User: The target is a DUF3102 family protein from Hyphomicrobiales.

Target sequence: MTQLASNALSVSAESVRELVEASDLLASQSIEKALEAGHLLIAAKAECRHGEWLPFLKRAGVGERKAQRLMKLSASGLKPSAVSGFGGIRGALEFLTRRAKAARHFDEALASVLSGGYGTAELEAALLLEDEMIEMFPEEKRGPLRRHRPEHDVTSILKRIAQIKTDEPEAA

Starting minibinder: SEEEEEEEFIELFSNFLSKFARMLLEVAKERRENREGSEEKFEEKYKKLKEAFLEMLEEFFLAFSRPP

Folding the sequences together gives this model.
């Protein structure tokens, strides 16, 4: 009994390992093929004349929405390892949506600084993560992020930026 | 411990925001130094700063969005 139970568990553990490794490999290969397909779709669309795109997709057997998602993924520049790290194609696409929002926050902050018409409050607003970015974290981490902005270093830097604005000439 | 892990996570997030704020600080300094035109020369620089910001964002979220 003891030997049989130990041997049975050892065999089960090896079988679980093999199946998990095979599953991980298949997932990795699926991501690589999705990225390759997306690159080909981008190239094909660039060569299509008016009215040729949808017939191309029909011949390829790819729906228009799926083609758009594959092209978005490939155009993003995410490496296969990053796509895997986000939990696959779906997770990577969700990150890209949030990345686009972060990009808008960057543009707003940059415009504020370049305009010279900013204060600490405007820069803080530009640096605040949107609820969508905070929601990318596990639920247990969202409260701390909302309560405990990293005030030590960030606040010091924002005050330095505002000091540069304050030194701006008062010319009309 | 769980408290140590939470503090490390918040510190890394704070470090990410500090790097973003430092990018803006450099822009503010350059704007003061180049008030009278040359801003067209900075368009490529600002694009590269944005790319660096987005790369840091990706790395940060990959570090903390991974399941076990």
């Amino acid at each position: 009994m003891t030997q049989l139970a130990s041997n049975a568990l050892s065999v089960s553990a090896e079988s679980v390992r093999e199946l998990v490794e095979a599953s991980d490999l298949l997932a990795s290969q699926s991501i690589e093929k999705a990225l390759e397909a997306g690159h080909l779709l981008i190239a094909a669309k660039a060569e299509c004349r008016h009215g040729e795109w949808l017939p191309f997709l029909k011949r390829a057997g790819v729906g228009e929405r799926k083609a758009q998602r594959l092209m978005k993924l490939s155009a993003s520049g995410l490496k296969p390892s990053a796509v895997s790290g986000f939990g696959g194609i779906r997770g990577a696409l969700e990150f890209l949506t949030r990345r686009a929002k972060a990009a808008r926050h960057f543009d707003e902050a940059l415009a504020s600084v370049l305009s010279g018409g900013y204060g600490t409050a405007e820069l803080e607003a530009a640096l605040l993560l949107e609820d969508e970015m905070i929601e990318m974290f596990p639920e247990e981490k969202r409260g701390p992020l909302r309560r405990h902005r990293p005030e030590h270093d960030v606040t010091s830097i924002l005050k330095r930026i505002a000091q540069i604005k304050t030194d701006e000439p008062e010319a009309a | 411990s769980e408290e140590e892990e939470e503090e490390e996570f918040i510190e890394l997030f704070s470090n990410f925001l500090s790097k973003f704020a430092r990018m803006l600080l450099e822009v503010a300094k350059e704007r003061r130094e180049n008030r009278e035109g040359s801003e067209e020369k900075f368009e490529e620089k600002y694009k590269k700063l944005k790319e660096a910001f987005l790369e840091m964002l990706e790395e940060f979220f990959l570090a903390f969005s991974r399941p076990p």

Advisor: Every structure and binding verdict here comes from prediction rather than measurement.

User: Round 1 changes M to L at position 23, in the binder's first helix. What happens?

Advisor: It scores far below the starting design, which remains the current lead. M23 only grazes target F106, and leucine finds no stable partner. The binder shifts, taking its V27 away from target L110, V113 and L114, which suggests that even a peripheral residue can influence how the helix sits.

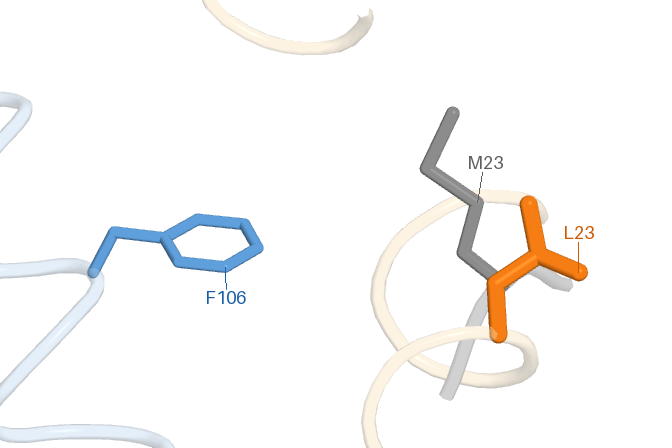
M to L at position 23, with the old side chain gray, the new one orange and target F106 blue. The close-ups each come from a single predicted structure, whose polar contacts are dashed; some don't hold up in repeat predictions, and the text doesn't count them.

User: What about R to K at position 31, further along that helix?

Advisor: This is a poorer predicted binder than the current lead. Both side chains rest against target L114 and hydrogen-bond to its backbone, so the local contacts don't explain the drop. Elsewhere, binder F9 loses target F137 and L145.

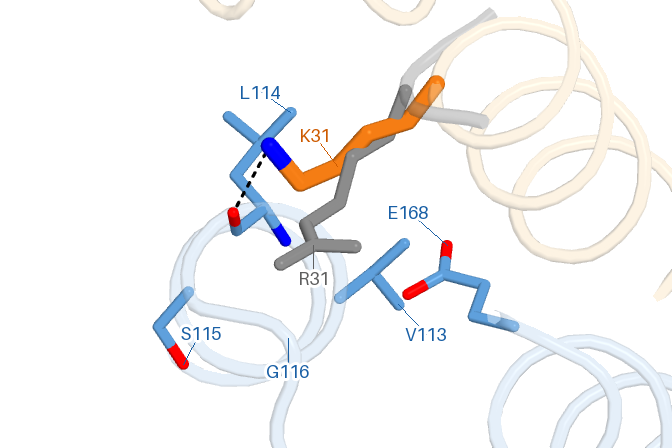
R to K at position 31, near target V113, L114 and S115.

User: Round 3 is F to L at position 13, also in the first helix.

Advisor: The mutation is predicted to be harmful. F13 lies against target P150, whereas leucine only brushes target F137 and L145 in a shifted pose. The smaller side chain probably fills this space less well than the ring.

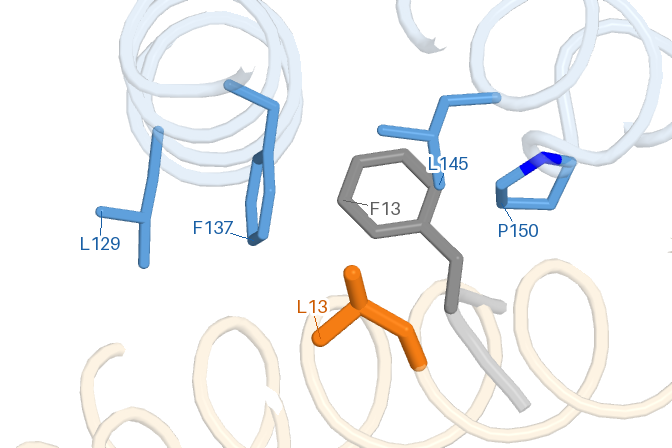
F to L at position 13, with target F137, L145 and P150.

User: How do I to N at position 10, F to N at position 20 and R to L at position 66 fare together?

Advisor: They score far below the current lead. In the first helix, N10 gains contact with target H148, but N20 gives up the ring's packing against target F106. In a loop, L66 loses arginine's contact with target G85, and the binder moves. Making two hydrophobic positions polar may be costly, though no mutation is isolated.

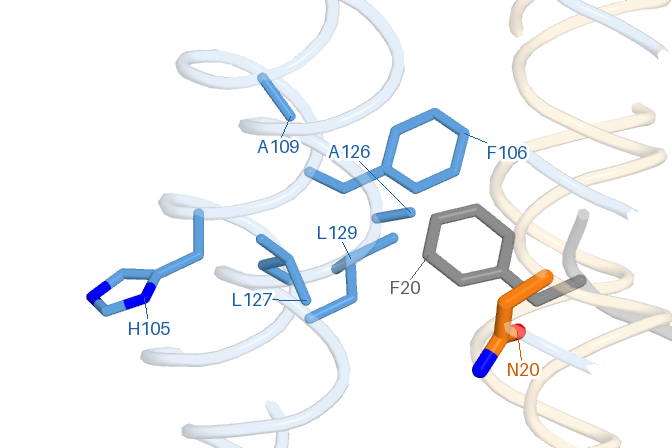
F to N at position 20, with target F106 and L129.

User: Round 5 combines E to V at position 6, L to E at position 17 and F to L at position 53.

Advisor: The result is a far poorer predicted binder, with no reliable placement on the target. In the current lead, first-helix E6 and L17 make only glancing contacts, while second-helix F53 sits against target A102 and F106. Without a trustworthy new pose, the contacts cannot assign blame.

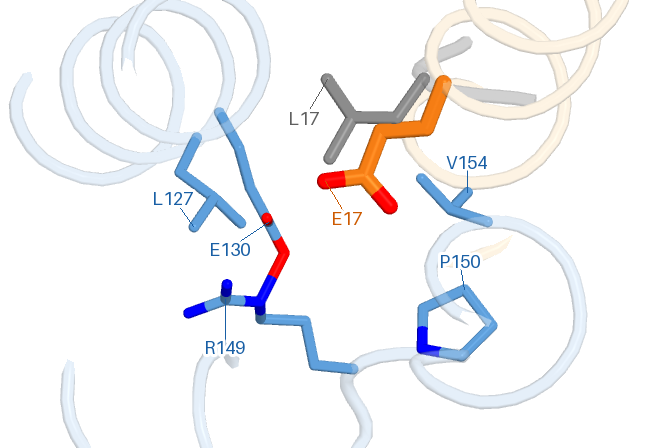
L to E at position 17, with target E130, P150 and V154.

User: And L to E at position 17, with A to Y at position 28 and K to R at position 29?

Advisor: This first-helix trio is predicted to be very harmful, and again no dependable pose emerges. Beforehand, L17 skims target V154, A28 fits against target I161 and I164, and K29 lies near the like-charged target R160. A new charge beside nonpolar surface or tyrosine's bulk could each hurt, and arginine keeps the potential repulsion.

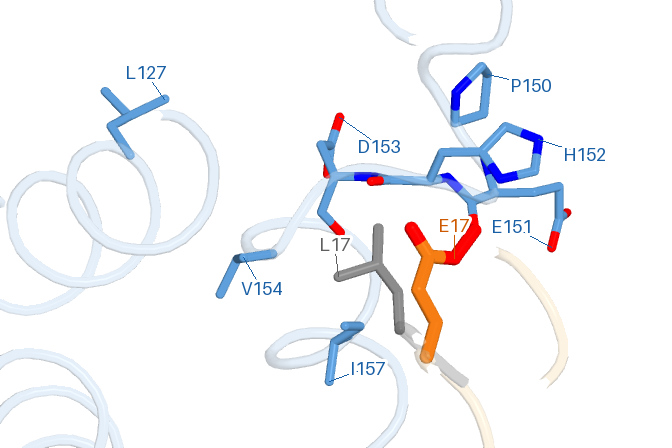
L to E at position 17, with target D153, V154 and I157.

User: Round 7 changes only F to A at position 53.

Advisor: It scores far below the current lead. The second helix loses the ring that meets target A102 and F106, and the binder can no longer be placed with confidence. A methyl group presumably leaves too much of that hydrophobic patch uncovered.

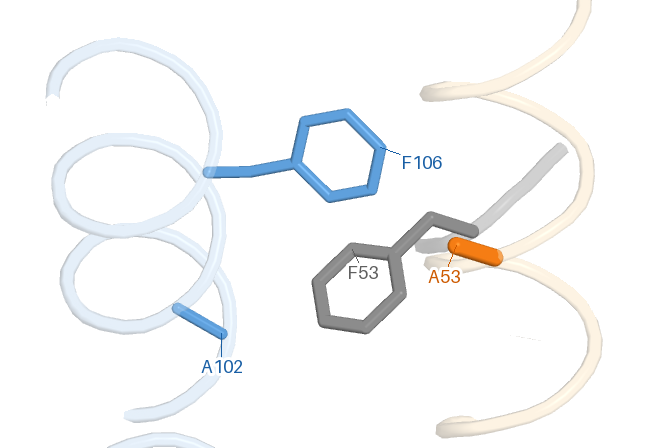
F to A at position 53, beside target A102 and F106.

User: What does L to P at position 62 do, late in the second helix?

Advisor: It makes a far poorer predicted binder, whose pose is uncertain. L62 nestles against target A82, G85 and F86. Proline has less reach and lacks the backbone hydrogen that helices use for bonding, so both packing and helix shape may suffer.

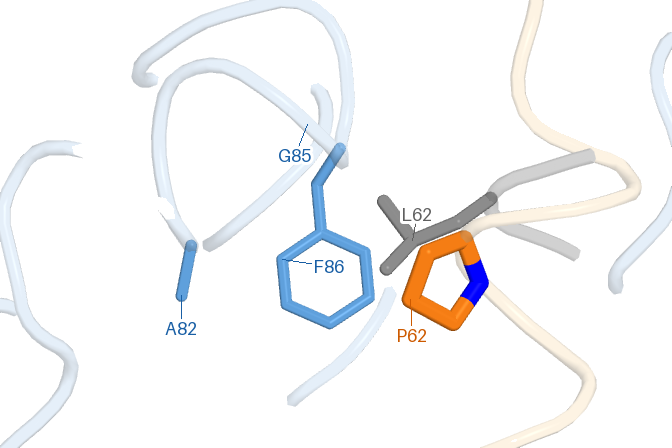
L to P at position 62, with target A82, G85 and F86.

User: Round 9 is A to Y at position 21, in the first helix.

Advisor: Tyrosine scores far below alanine here. It keeps the contact with target I157 and adds target A126 and V154, but binder L24 loses target V113, and binder A28 loses target I164. The large ring may gain its contacts at its neighbours' expense.

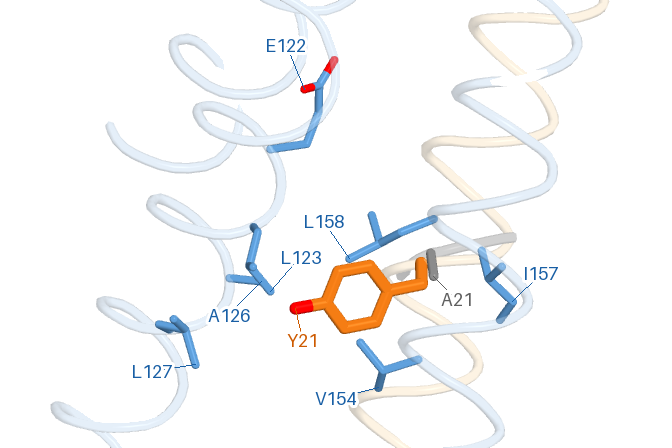
A to Y at position 21, with target A126, V154 and I157.

User: What about F to L at position 53 by itself?

Advisor: That is predicted to be very harmful, so the starting design is still the current lead. Without the ring against target A102 and F106, no convincing pose remains. This mutation alone could account for round 5. Since alanine fares badly too, the site seems to need phenylalanine's size or flat shape.

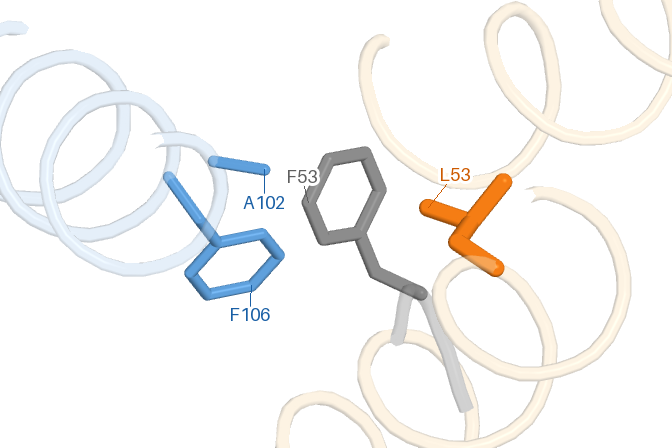
F to L at position 53, overlaid on the earlier design's pose beside target A102 and F106.

User: Round 11 brings F to V at position 20, L to F at position 57 and F to M at position 61.

Advisor: The combination scores above the starting design and becomes the current lead. In the second helix, L57 touches only target R99, while F57 spreads across target F95, R98, R99, A102 and M133. M61 keeps target F86, F95 and M136 but drops M133. In the first helix, V20 leaves target F106 and just reaches L129. The broader packing at position 57 is a plausible cause, but the three mutations are not separated.

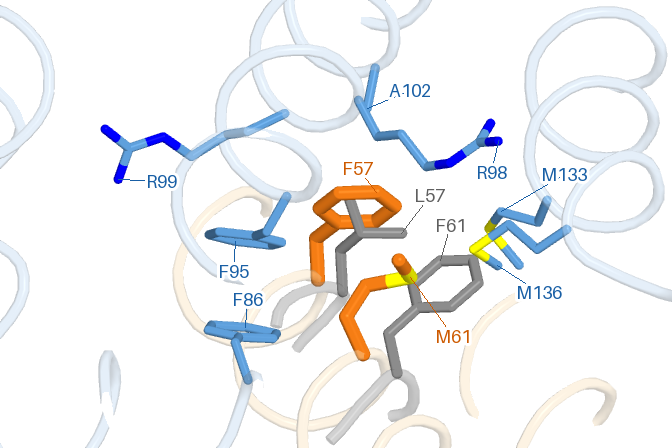
F to M at position 61 and L to F at position 57, with target F86, F95, R98, R99 and M133.

User: On that background, what about S to Q at position 14, S to L at position 18 and M to L at position 61?

Advisor: Together they give a far poorer predicted binder. In the first helix, position 14 stays marginal, while L18 replaces serine's faint contacts with packing against target R160. L61 trades target F86 for F137, and binder V27 loses target V113 and L114. Those hydrophobic losses may outweigh the gains, whichever mutation causes them.

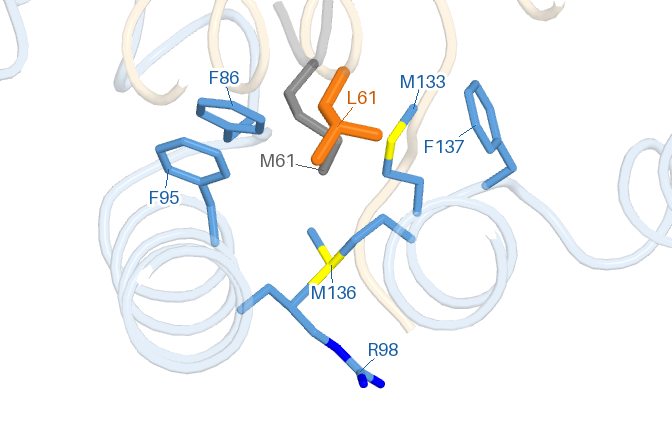
M to L at position 61, with target F86, F95, M136 and F137.

User: Round 13 is F to Y at position 9, early in the first helix.

Advisor: It is predicted to be harmless but brings no gain, and is not kept. Tyrosine retains target L145, exchanges target F137 for K141 and hydrogen-bonds to that lysine's backbone. The new bond may simply offset the lost aromatic contact.

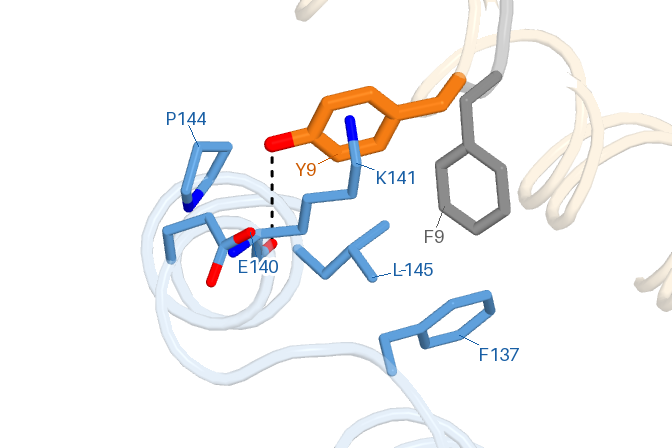
F to Y at position 9, with target F137, K141 and L145.

User: How about L to I at position 24, in the same helix?

Advisor: Isoleucine scores below the current lead. It adds target F106 and L110 to leucine's partners, A109 and V113, but the binder shifts and its V27 loses target V113 and L114. Branching close to the backbone may alter how the helix settles.

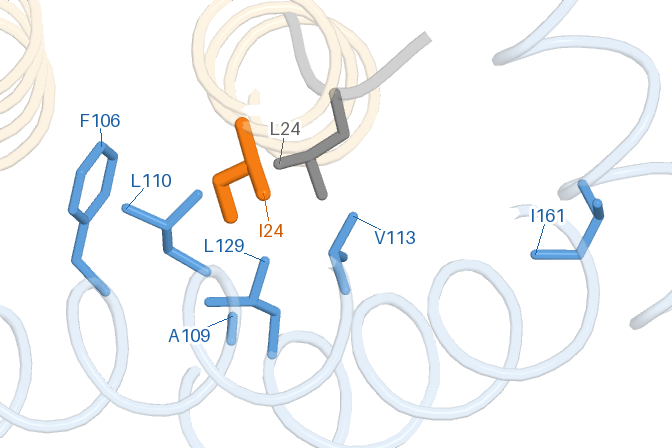
L to I at position 24, with target F106, A109, L110 and V113.

User: Round 15 has A to G at position 28, M to R at position 61 and F to H at position 64.

Advisor: The set is predicted to be harmful. G28 loses alanine's contact with target Y118. R61 still lies against target F86 and F95 and hydrogen-bonds to the backbone of target M136. Nearby in the second helix, H64 gives up phenylalanine's packing with target M136 and F137. Added polarity on this oily surface, or glycine's flexibility, could be responsible.

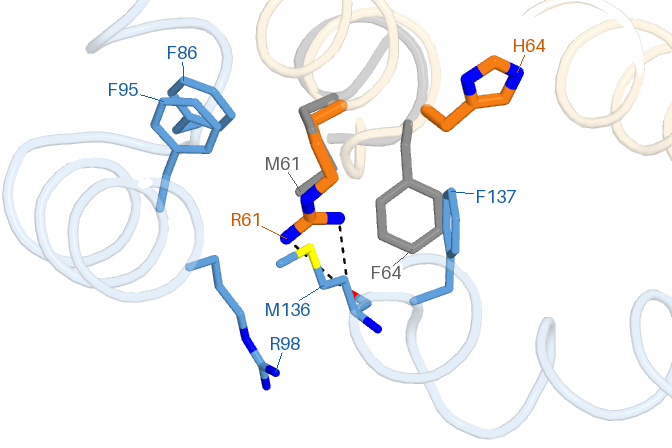
M to R at position 61 and F to H at position 64, with target F86, F95, M136 and F137.

User: What happens with L to M at position 17?

Advisor: This mutation is predicted to be helpful, and the variant becomes the current lead. Leucine contacts target V154, whereas methionine lies against target L129 and E130. Binder F13 also gains target F137, and binder L24 gains target A125 and A126. The flexible, unbranched chain may let the first helix fit this surface more closely.

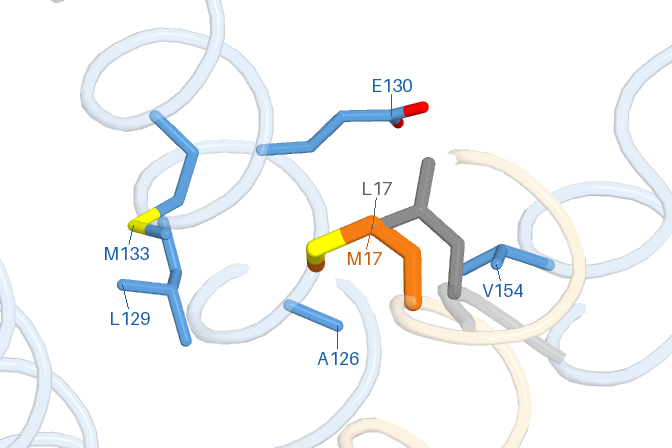
L to M at position 17, with target L129, E130 and V154.

User: Round 17 combines F to H at position 16, A to G at position 28 and F to D at position 53.

Advisor: It scores far below the current lead. In the first helix, H16 loses target M133, and G28 keeps only a trace of alanine's contact with target E122. D53 still meets target F106 but loses A102 and M133. A charge on that hydrophobic patch is a likely cost, consistent with the other replacements of F53, though all three mutations may contribute.

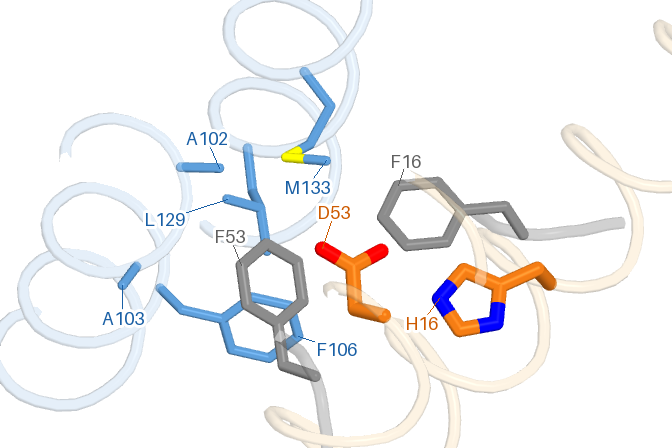
F to D at position 53 and F to H at position 16, with target A102, F106 and M133.

User: And S to K at position 65, at the end of the second helix?

Advisor: It scores about level with the current lead and is not adopted. Serine lightly touches target G85 and F86, while lysine sits near the positive target R98. Any repulsion seems to matter little, perhaps because this position is peripheral.

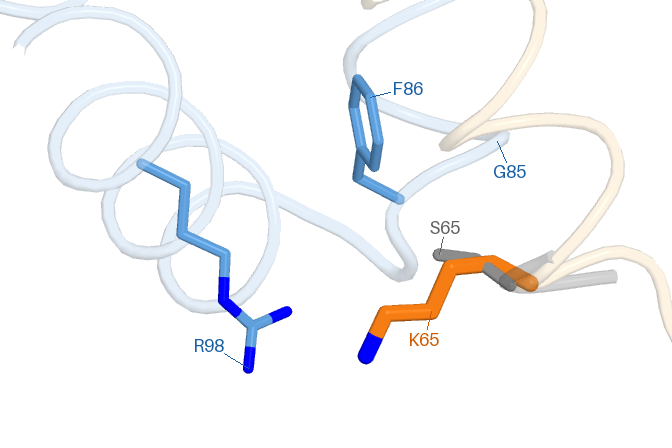
S to K at position 65, with target G85, F86 and R98.

User: Round 19 is Y to M at position 46, in the second helix.

Advisor: The swap is predicted to be harmless, and the current lead stays as it is. Tyrosine rests on target L110, while methionine makes no lasting contact. Binder F42 picks up target L114, which may compensate.

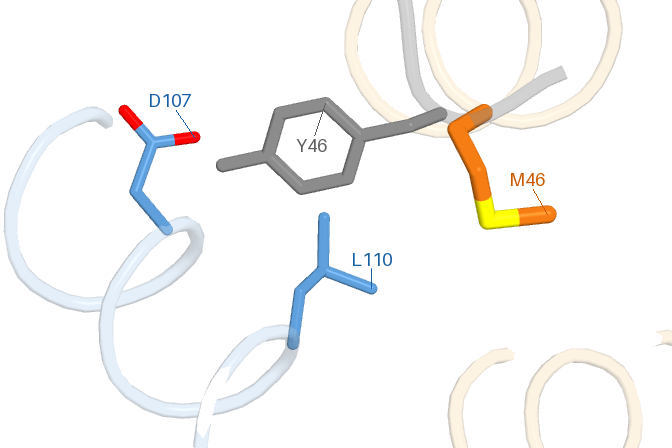
Y to M at position 46, with target D107 and L110.

User: Which design is best overall?

Advisor: The round 16 design, a far better predicted binder than the start, with a confidently modelled interface. It carries L to M at position 17, F to V at position 20, L to F at position 57 and F to M at position 61.

Final sequence: SEEEEEEEFIELFSNFMSKVARMLLEVAKERRENREGSEEKFEEKYKKLKEAFLEMFEEFMLAFSRPP

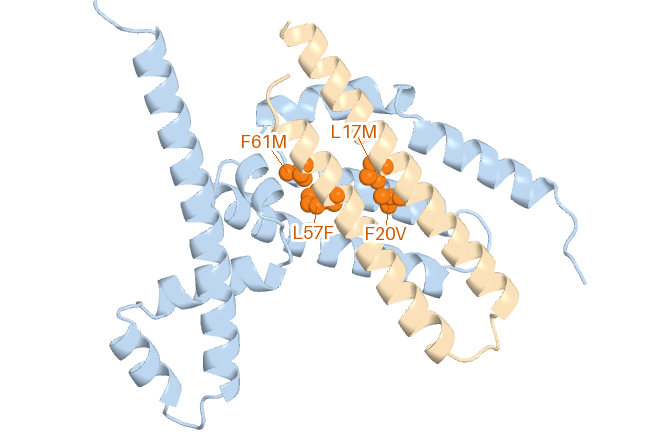
The whole final complex, with the target pale blue, the binder pale orange and side chains that differ from the start as orange spheres.

User: What does this target want from a binder?

Advisor: The predictions favor two helices presenting a broad hydrophobic face. On the second, the clearest requirement is phenylalanine at position 53, against target A102, F106 and M133. Aromatic F57 and flexible M61, favored as a set with V20, cover the area around target F95 and R98, while L62 meets target A82, G85 and F86.

On the first helix, they favor rings at positions 9 and 13 near target F137 and L145, methionine at 17 against target L129 and E130, a small residue at 21 and leucine at 24. Binder V27 covers target L110, V113 and L114, and several poorer variants lose contacts there. Polar contacts complete the interface: binder R31, preferred over lysine, bonds to the backbone of target L114, and binder K50 forms a salt bridge with target D107.

Positions 46 and 65 tolerate the replacements tried. The predictions argue against shrinking F13 or F53, putting proline at 62, replacing M23 with leucine and, less certainly, making the hydrophobic face polar. They also disfavor side chains that gain local contacts while their neighbours lose theirs, as tyrosine at 21 and isoleucine at 24 do.